Side-chain edits in a minibinder against a ribonucleotide reductase subunit

The target was the beta subunit of ribonucleoside-diphosphate reductase from Actinomycetota.

Target sequence: MDSSTLSQIRDLDIDDVIAYLHTDLKKLPDYTALYQRYHRQRWNAFEIDFTQDVDDWRNRMTQEERDAFTAVSAGFHHGERQVEVELPVFMLGGSEESKMFLASQVEDEARHMVFFDRFYREVVDLPGQSVQELLDSSFGYISETFVGSFGLLAYLADDLRRDPEDPVRRVRYGTSYFLWIEGVLALTVMKVTLSFCRNRGLLPGYYTGFTASCRDEARHVQSGMRFLRDSVQEDPRLLLAIHDTLRAALTVSATTSRRIPLEPLGWDLAGLQQEMMRQLWMKLSDVGISLPPDLDSMVSAIRTRS

Starting binder: MFEELIEEIEKLVDEDIDPDDLAEILRALALYKYMYRSAKGNKRKKRRLRRLYKRLYKVLHKALKKFFKF

Predicted complex (target, then binder):
């Protein structure tokens, strides 16, 4: 999984990349090891070739497919900007090794923004000459699912800024960002869009860049899950902060997820919910973090239905 | 649009908030954050948005504490 060239990344199966993330969750690498991986896995978003994507977008997709794809992807466009601005707040605390690694994660998020800026400008053909202008053009496409989760993150980041070393605030931020947004919401949506590209044989530039982004998320999620596990091991009372934050995130997702335009991409709401609960369950199980009985029952019921 | 958002948020602040309103409050916060960043170079608009944020933050803090033990 340390393929460094864009052609090697294009040949990866997204399901193998997601499985790769979970392979190491039980052993969770330290921050120095993750920082070394960042260097081996670095890719250049300016080198992605969207030539075929332009033809695919215009001539091989329906308007319903384009609208759905744009709406799901716009959440990532704005999510990358949100994290680039707010992740430095989390870096005001923690060990020097963690700050060293997290600097690489901030760079990942900026590089992902370049990828989405290029996609929206060159393929979707949205207006805008600057990063900010292009963000403004894509804002109207964001599904309500992303907006609520980003609102929770924004609140928790502002609360953390008031006392950046507070373990409770740090765990609330980490749960909302590393586990929920990156580990569950982002990975599920990546699977939706990347599976569409793979199954239809469309948008090879998007597939390459977003598969590379998904591989970067493995480092982000592994560092975040290490942080949560270590926090609970040091102070078991912090498990309550994880539970309370997940209740808020799940409530927001339950009220908004029905507005994601999934059907043109080959998904329905039940399938999306099942995948989200599977992702949540796998990550918590792999690091030994328990759920309270009510959440555990709900997650199990959704995850195993069919 | 901006004025409608302010009225909507003020209505939520003045009413007894229930758990179903949490998602709307969180979406309003995300929209405020976006609008604040998009108002770069307009100091009067940014000051107005900052005052609104302080009210919204207090309401959201109280709601999260009441319903989710924050």
């Amino acid at each position: 999984m340390d393929s460094s060239t864009l052609s090697q990344i294009r040949d990866l199966d997204i399901d193998d990349v997601i499985a790769y993330l979970h392979t190491d969750l039980k052993k969770l690498p330290d921050y120095t090891a993750l920082y070394q991986r960042y260097h081996r896995q670095r890719w250049n978003a300016f080198e992605i070739d969207f030539t075929q994507d332009v033809d695919d977008w215009r001539n091989r997709m329906t308007q319903e497919e384009r609208d759905a794809f744009t709406a799901v992807s716009a959440g990532f466009h704005h999510g990358e900007r949100q994290v680039e601005v707010e992740l430095p707040v989390f870096m005001l605390g923690g060990s020097e090794e963690s700050k060293m690694f997290l600097a690489s994660q901030v760079e990942d998020e900026a590089r992902h923004m370049v990828f989405f800026d290029r996609f929206y400008r060159e393929v979707v053909d949205l207006p805008g000459q600057s990063v900010q202008e292009l963000l403004d053009s894509s804002f109207g496409y964001i599904s309500e699912t992303f907006v609520g989760s980003f609102g929770l993150l924004a609140y928790l980041a502002d609360d953390l800024r008031r006392d950046p070393e507070d373990p409770v605030r740090r765990v609330r931020y980490g749960t909302s960002y590393f586990l929920w947004i990156e580990g569950v919401l982002a990975l599920t949506v990546m699977k939706v869009t990347l599976s569409f590209c793979r199954n239809r044989g469309l948008l090879p530039g998007y597939y390459t860049g977003f598969t590379a982004s998904c591989r970067d998320e493995a480092r982000h999620v592994q560092s975040g899950m290490r942080f949560l596990r270590d926090s609970v091991q040091e102070d078991p009372r912090l498990l309550l902060a994880i539970h309370d934050t997940l209740r808020a995130a799940l409530t927001v997702s339950a009220t908004t997820s029905r507005r994601i335009p999934l059907e043109p991409l080959g998904w329905d709401l039940a399938g999306l919910q099942q995948e989200m609960m599977r992702q949540l369950w796998m990550k918590l199980s792999d690091v030994g973090i328990s759920l309270p009985p009510d959440l555990d029952s709900m997650v199990s019921a959704i995850r195993t239905r069919s | 649009m901006f004025e409608e958002l302010i009225e909507e948020i003020e209505k939520l602040v003045d009413e007894d908030i229930d758990p179903d309103d949490l998602a709307e409050i969180l979406r309003a916060l995300a929209l405020y954050k976006y609008m604040y960043r998009s108002a770069k170079g307009n100091k009067r608009k940014k000051r107005r948005l900052r005052r609104l944020y302080k009210r919204l933050y207090k309401v959201l803090h109280k709601a999260l504490k009441k319903f989710f033990k924050f």

Every structure and binding outcome here was predicted, and none was measured.

The first mutant, A23F, was predicted to match the reference (the best binder so far, here the starting design). In binder helix 2, A23 had rested against target T255, and the phenyl ring also reached target E144, G148 and R258. There seemed to be room for a large side chain, but little reward for a greasy ring among mostly polar neighbours. Alanine stayed.

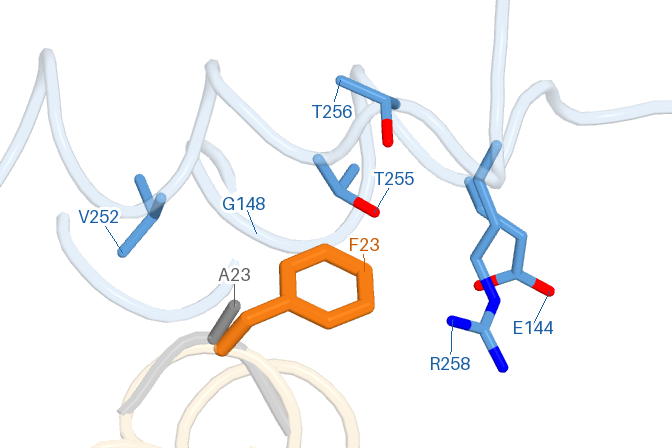
A23F, with the old side chain in gray, the new one in orange, and target residues including E144, G148, T255 and R258 in blue. These views use one predicted model apiece and draw its polar contacts as dashes; the text follows the consensus of the predictions, so the two can differ.

When F68D was introduced into the reference, predicted binding held steady. F68, in the binder's tail loop, had lain against target R247, A248 and T251. Aspartate kept only R247, while binder F67 took up the contact with T251, which may have offset the loss of the ring. The edit was dropped.

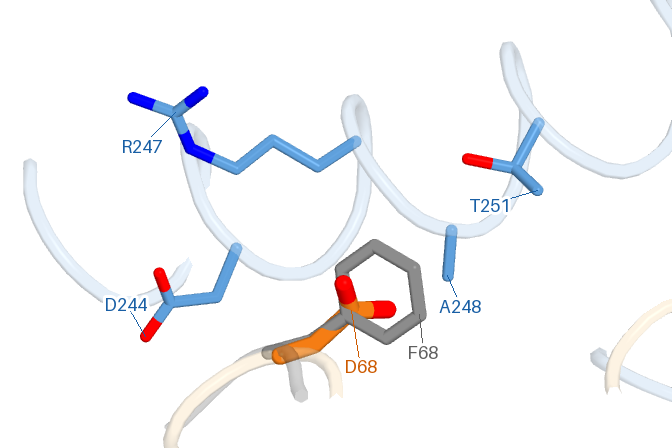
F68D beside target D244, R247, A248 and T251.

Introduced together, S38K and Y57V had no appreciable effect on modelled binding. Lysine settled against target D136, which serine had only grazed. In binder helix 3, valine gave up tyrosine's hydrogen bonds to target D159 and R162 and nearly all its packing. Either those contacts were worth little or the edits offset each other, and neither was kept.

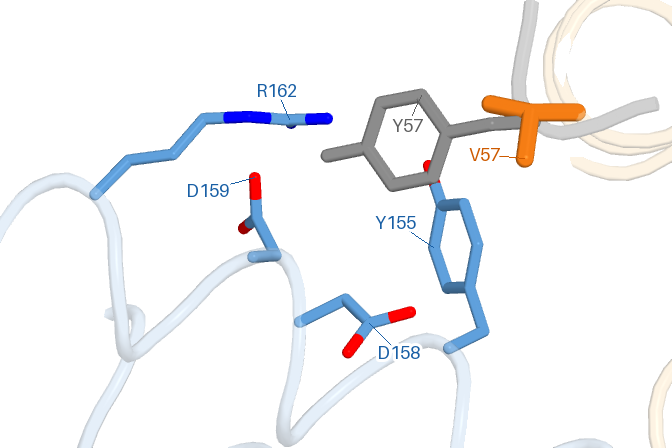
Y57V beside target Y155, D158, D159 and R162.

The next edit was S38N, and the predicted outcome was no real change. Binder S38, in helix 2, had just brushed target Q132 and D136, whereas the longer asparagine hydrogen-bonded to Q132. Such a bond may merely have replaced one to water. The reference stood.

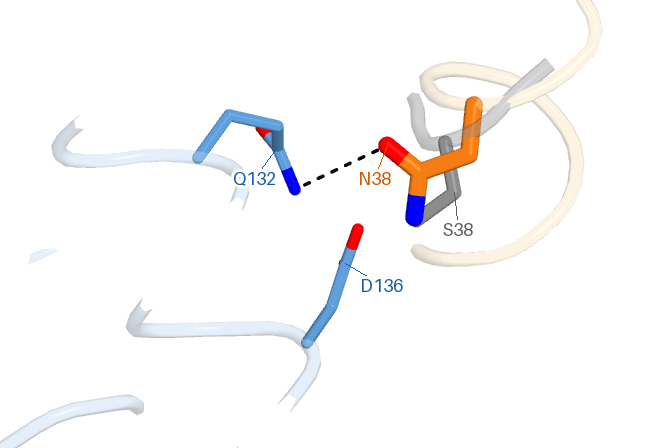
S38N beside target Q132 and D136.

R37H with F70W, against the reference, was computed to be equivalent. Histidine lost arginine's salt bridge to target E86 and most of its packing with target R81 and V85. At the binder's end, F70 had touched target L156, R172, D244, T245 and A248, but tryptophan only skimmed R172. Binder Y34 gained a hydrogen bond to target Q132, yet the contacts did not explain why so much loss was tolerated. Both edits were left behind.

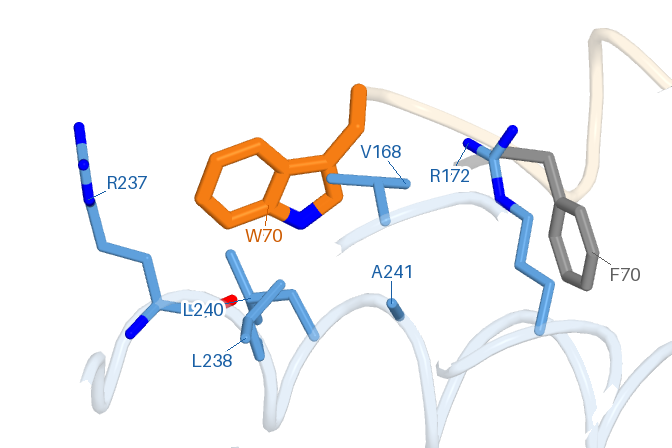
F70W, with the old binder overlaid on the new pose, near target V168, R172, L240 and A241.

With S38Q, the reference was again matched as a predicted binder. Glutamine turned serine's glancing contact into a hydrogen bond with target D136. As with asparagine, an extra polar contact here brought no clear advantage, and serine remained.

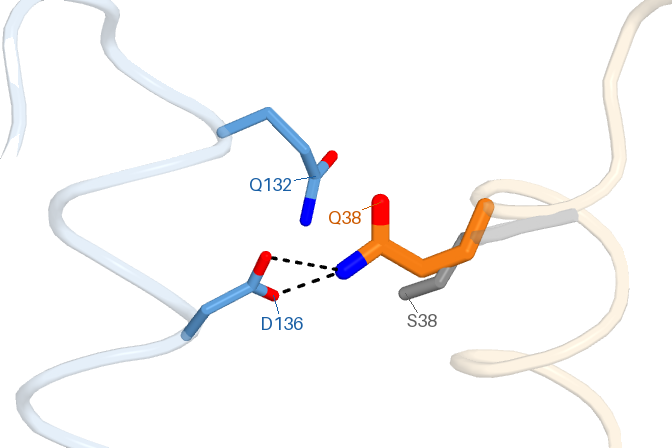
S38Q beside target Q132 and D136.

When Y34H and F67Y were introduced, predicted binding improved. In binder helix 2, Y34 had packed against target H78 and F139 and hydrogen-bonded to D136. The smaller histidine sat against D136 and F139, and binder S38 gained a hydrogen bond to D136. Position 67, in binder helix 3, had no stable target contact before or after. A better fit around the aspartate was a plausible reason, but neither edit was tested alone, so the credit belonged to the pair. This mutant became the reference.

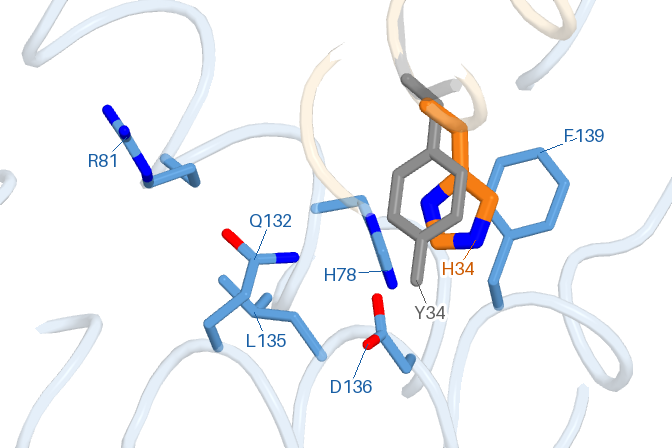
Y34H among target H78, R81, Q132, D136 and F139.

Placed in this new reference, R27I left modelled binding about the same. In binder helix 2, arginine had lain along target E144 and V147, and isoleucine kept only V147. Nonpolar contact with the valine may have been enough. The edit was not retained.

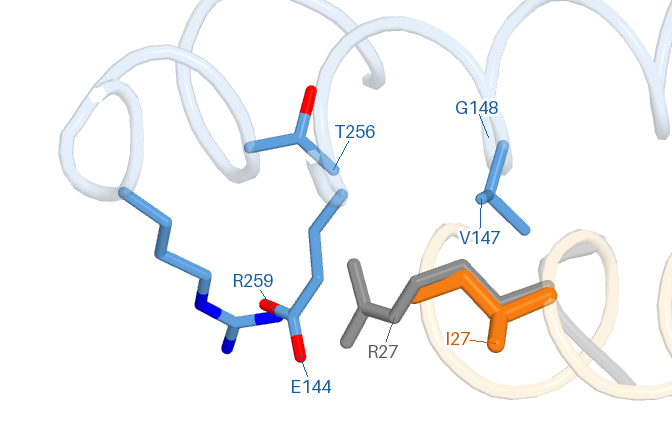
R27I near target E144, V147 and G148.

Another mutant combined R27L and F68Y, and the predicted outcome was a decline. Leucine kept target V147 and lost E144, as isoleucine had. Tyrosine still lay against target R247 and A248 but hydrogen-bonded to T251 instead of packing on it, and binder F70 lost target A248. The hydroxyl might have unsettled the tail, or leucine might have fitted worse than isoleucine, but the contacts could not separate these possibilities. Both edits were discarded.

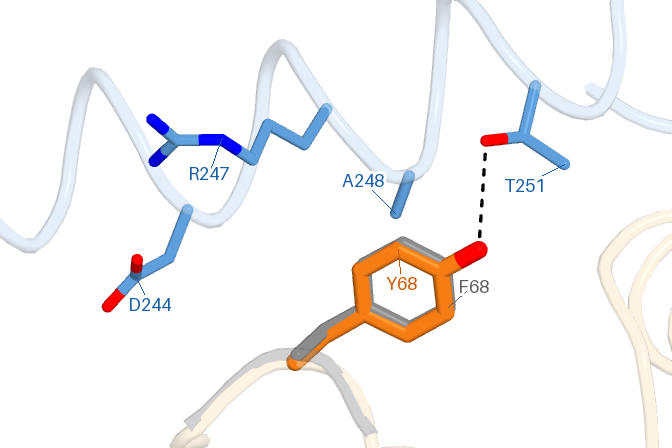
F68Y beside target D244, R247, A248 and T251.

H61E versus the reference came out equivalent in the prediction. In binder helix 3, histidine had both packed against and hydrogen-bonded to target Y155. Glutamate kept the packing, lost the bond and put a negative charge near target D159, apparently at little cost. Histidine stayed.

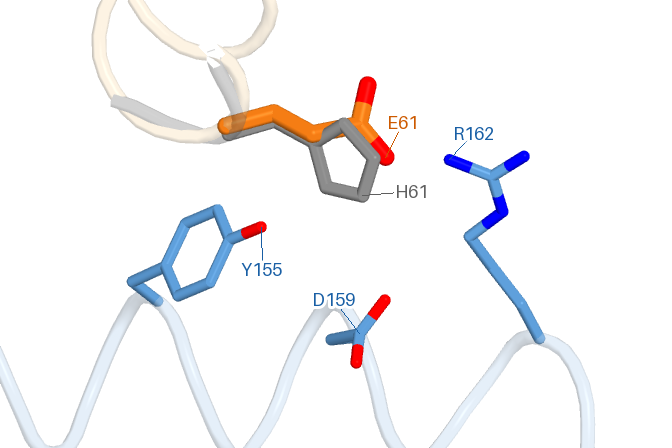
H61E near target Y155, D159 and R162.

With F68M in place, the mutant was expected to bind about as well as the reference. The flexible methionine left target R247, A248 and T251 for L156, D244 and T245, while binder Y67 moved onto A248 and T251. Binder F70 lost L156, so the tail seemed to have traded contacts evenly. The reference was unchanged.

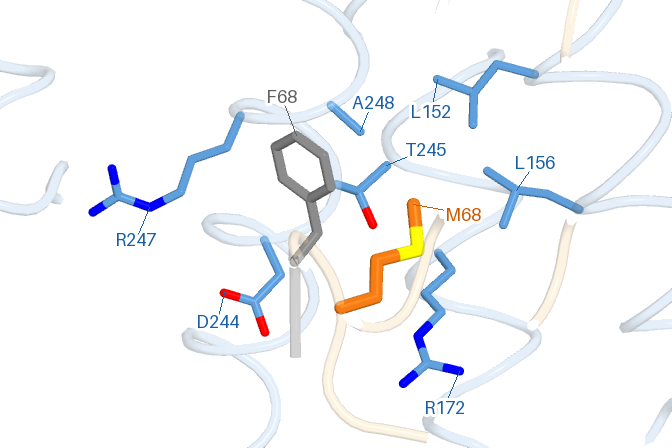
F68M among target L156, D244, T245, R247 and A248.

When F68I was introduced instead, predicted binding improved. Isoleucine kept target A248 and exchanged R247 and T251 for R172, D244 and T245. Binder Y67 gained target R247 and A248, and binder L64 reached target L152, although binder F70 lost some packing. Methionine had caused a similar rearrangement without benefit, so isoleucine's compact, branched shape may have been what seated the tail better. The edit was carried forward.

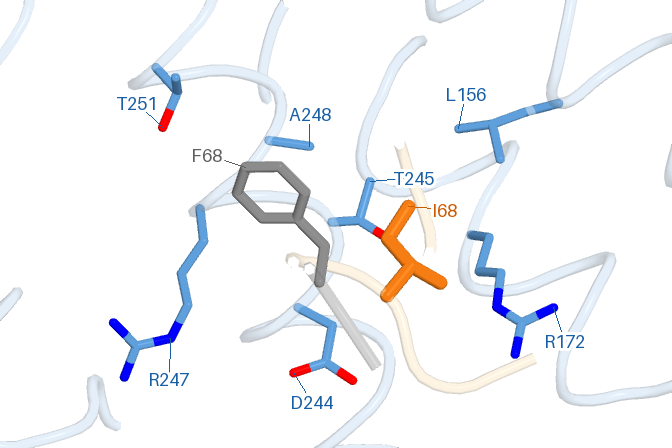
F68I among target R172, D244, T245, R247 and A248.

Added to that binder, Y57F had no notable effect on computed binding. Both rings lay against target Y155 and R162, suggesting that the hydroxyl was dispensable. Tyrosine was retained.

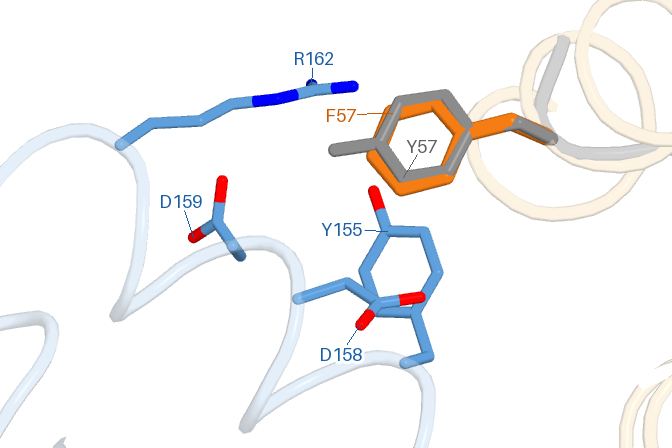
Y57F beside target Y155, D158, D159 and R162.

The binder then received L26A, and the predicted outcome was an improvement. In helix 2, leucine had touched target G148, G151, L152 and V252, while alanine kept only G148 and V252. Along the same helix, binder A23 gained target V252, binder K33 formed a salt bridge with target E86, and binder H34 hydrogen-bonded to target D136. Glycines leave a helix's backbone exposed, so a short side chain facing them may have let the whole binder helix settle more favorably. This mutant became the reference.

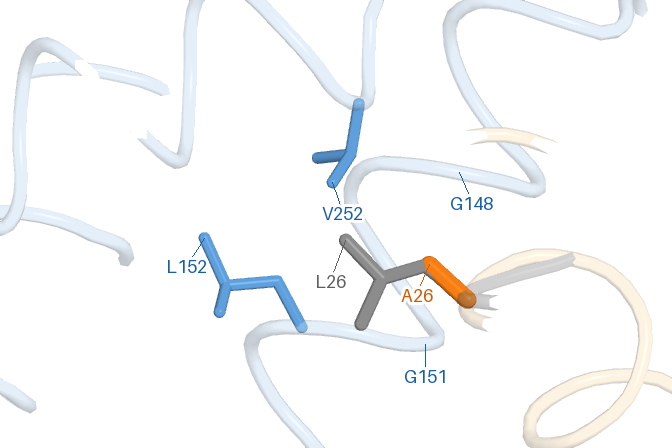
L26A facing target G148, G151, L152 and V252.

H61D, set against the reference, was predicted to be equivalent. Aspartate preserved both the packing and the hydrogen bond with target Y155, and contacts in the binder's tail shuffled without evident gain. The edit was not adopted.

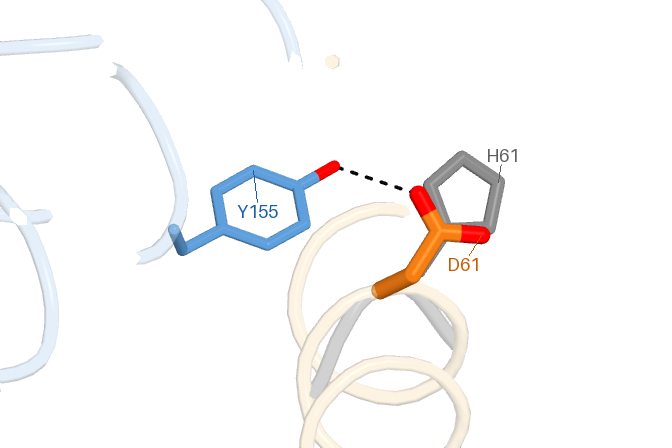
H61D beside target Y155.

The best design overall carried L26A, Y34H, F67Y and F68I, and was predicted to bind far better than the start, with a confidently modelled interface.

Final binder: MFEELIEEIEKLVDEDIDPDDLAEIARALALYKHMYRSAKGNKRKKRRLRRLYKRLYKVLHKALKKYIKF

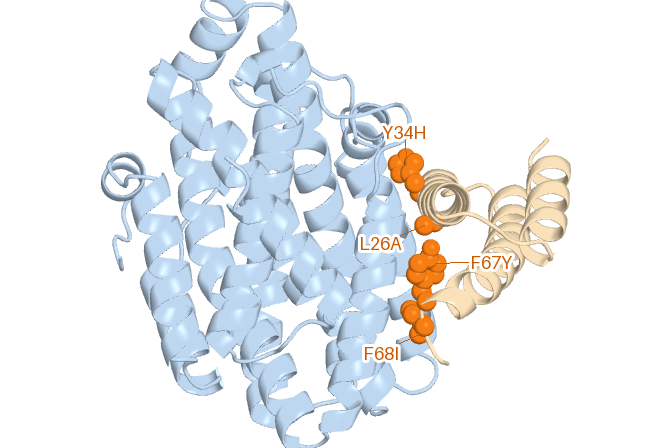
The final complex, with the target in pale blue, the binder in pale orange, and the side chains changed by L26A, Y34H, F67Y and F68I as orange spheres.

The predictions favored a binder whose helix 2 presented small nonpolar side chains to the target surface around V147, G148 and V252. Alanine beat leucine at binder 26, flanked by alanines at 23 and 30, and extra bulk at 23 bought nothing. Further along, the favored design turned polar: binder H34 and S38 hydrogen-bonded to target D136, and binder K33 paired with target E86. Histidine at 34 was supported only together with tyrosine at 67.

On helix 3, binder Y57, L60, H61 and L64 surrounded target Y155, with either aromatic ring accepted at 57 and acids tolerated at 61. In the tail, the predictions preferred isoleucine at binder 68, near target R172 and D244, with binder Y67 covering target R247, A248 and T251. They argued against combining R27L with F68Y, and gave no reason to lengthen binder 38 for an extra hydrogen bond. Overall, they appeared to reward side chains that let their neighbours fit more than those that simply touched more of the target.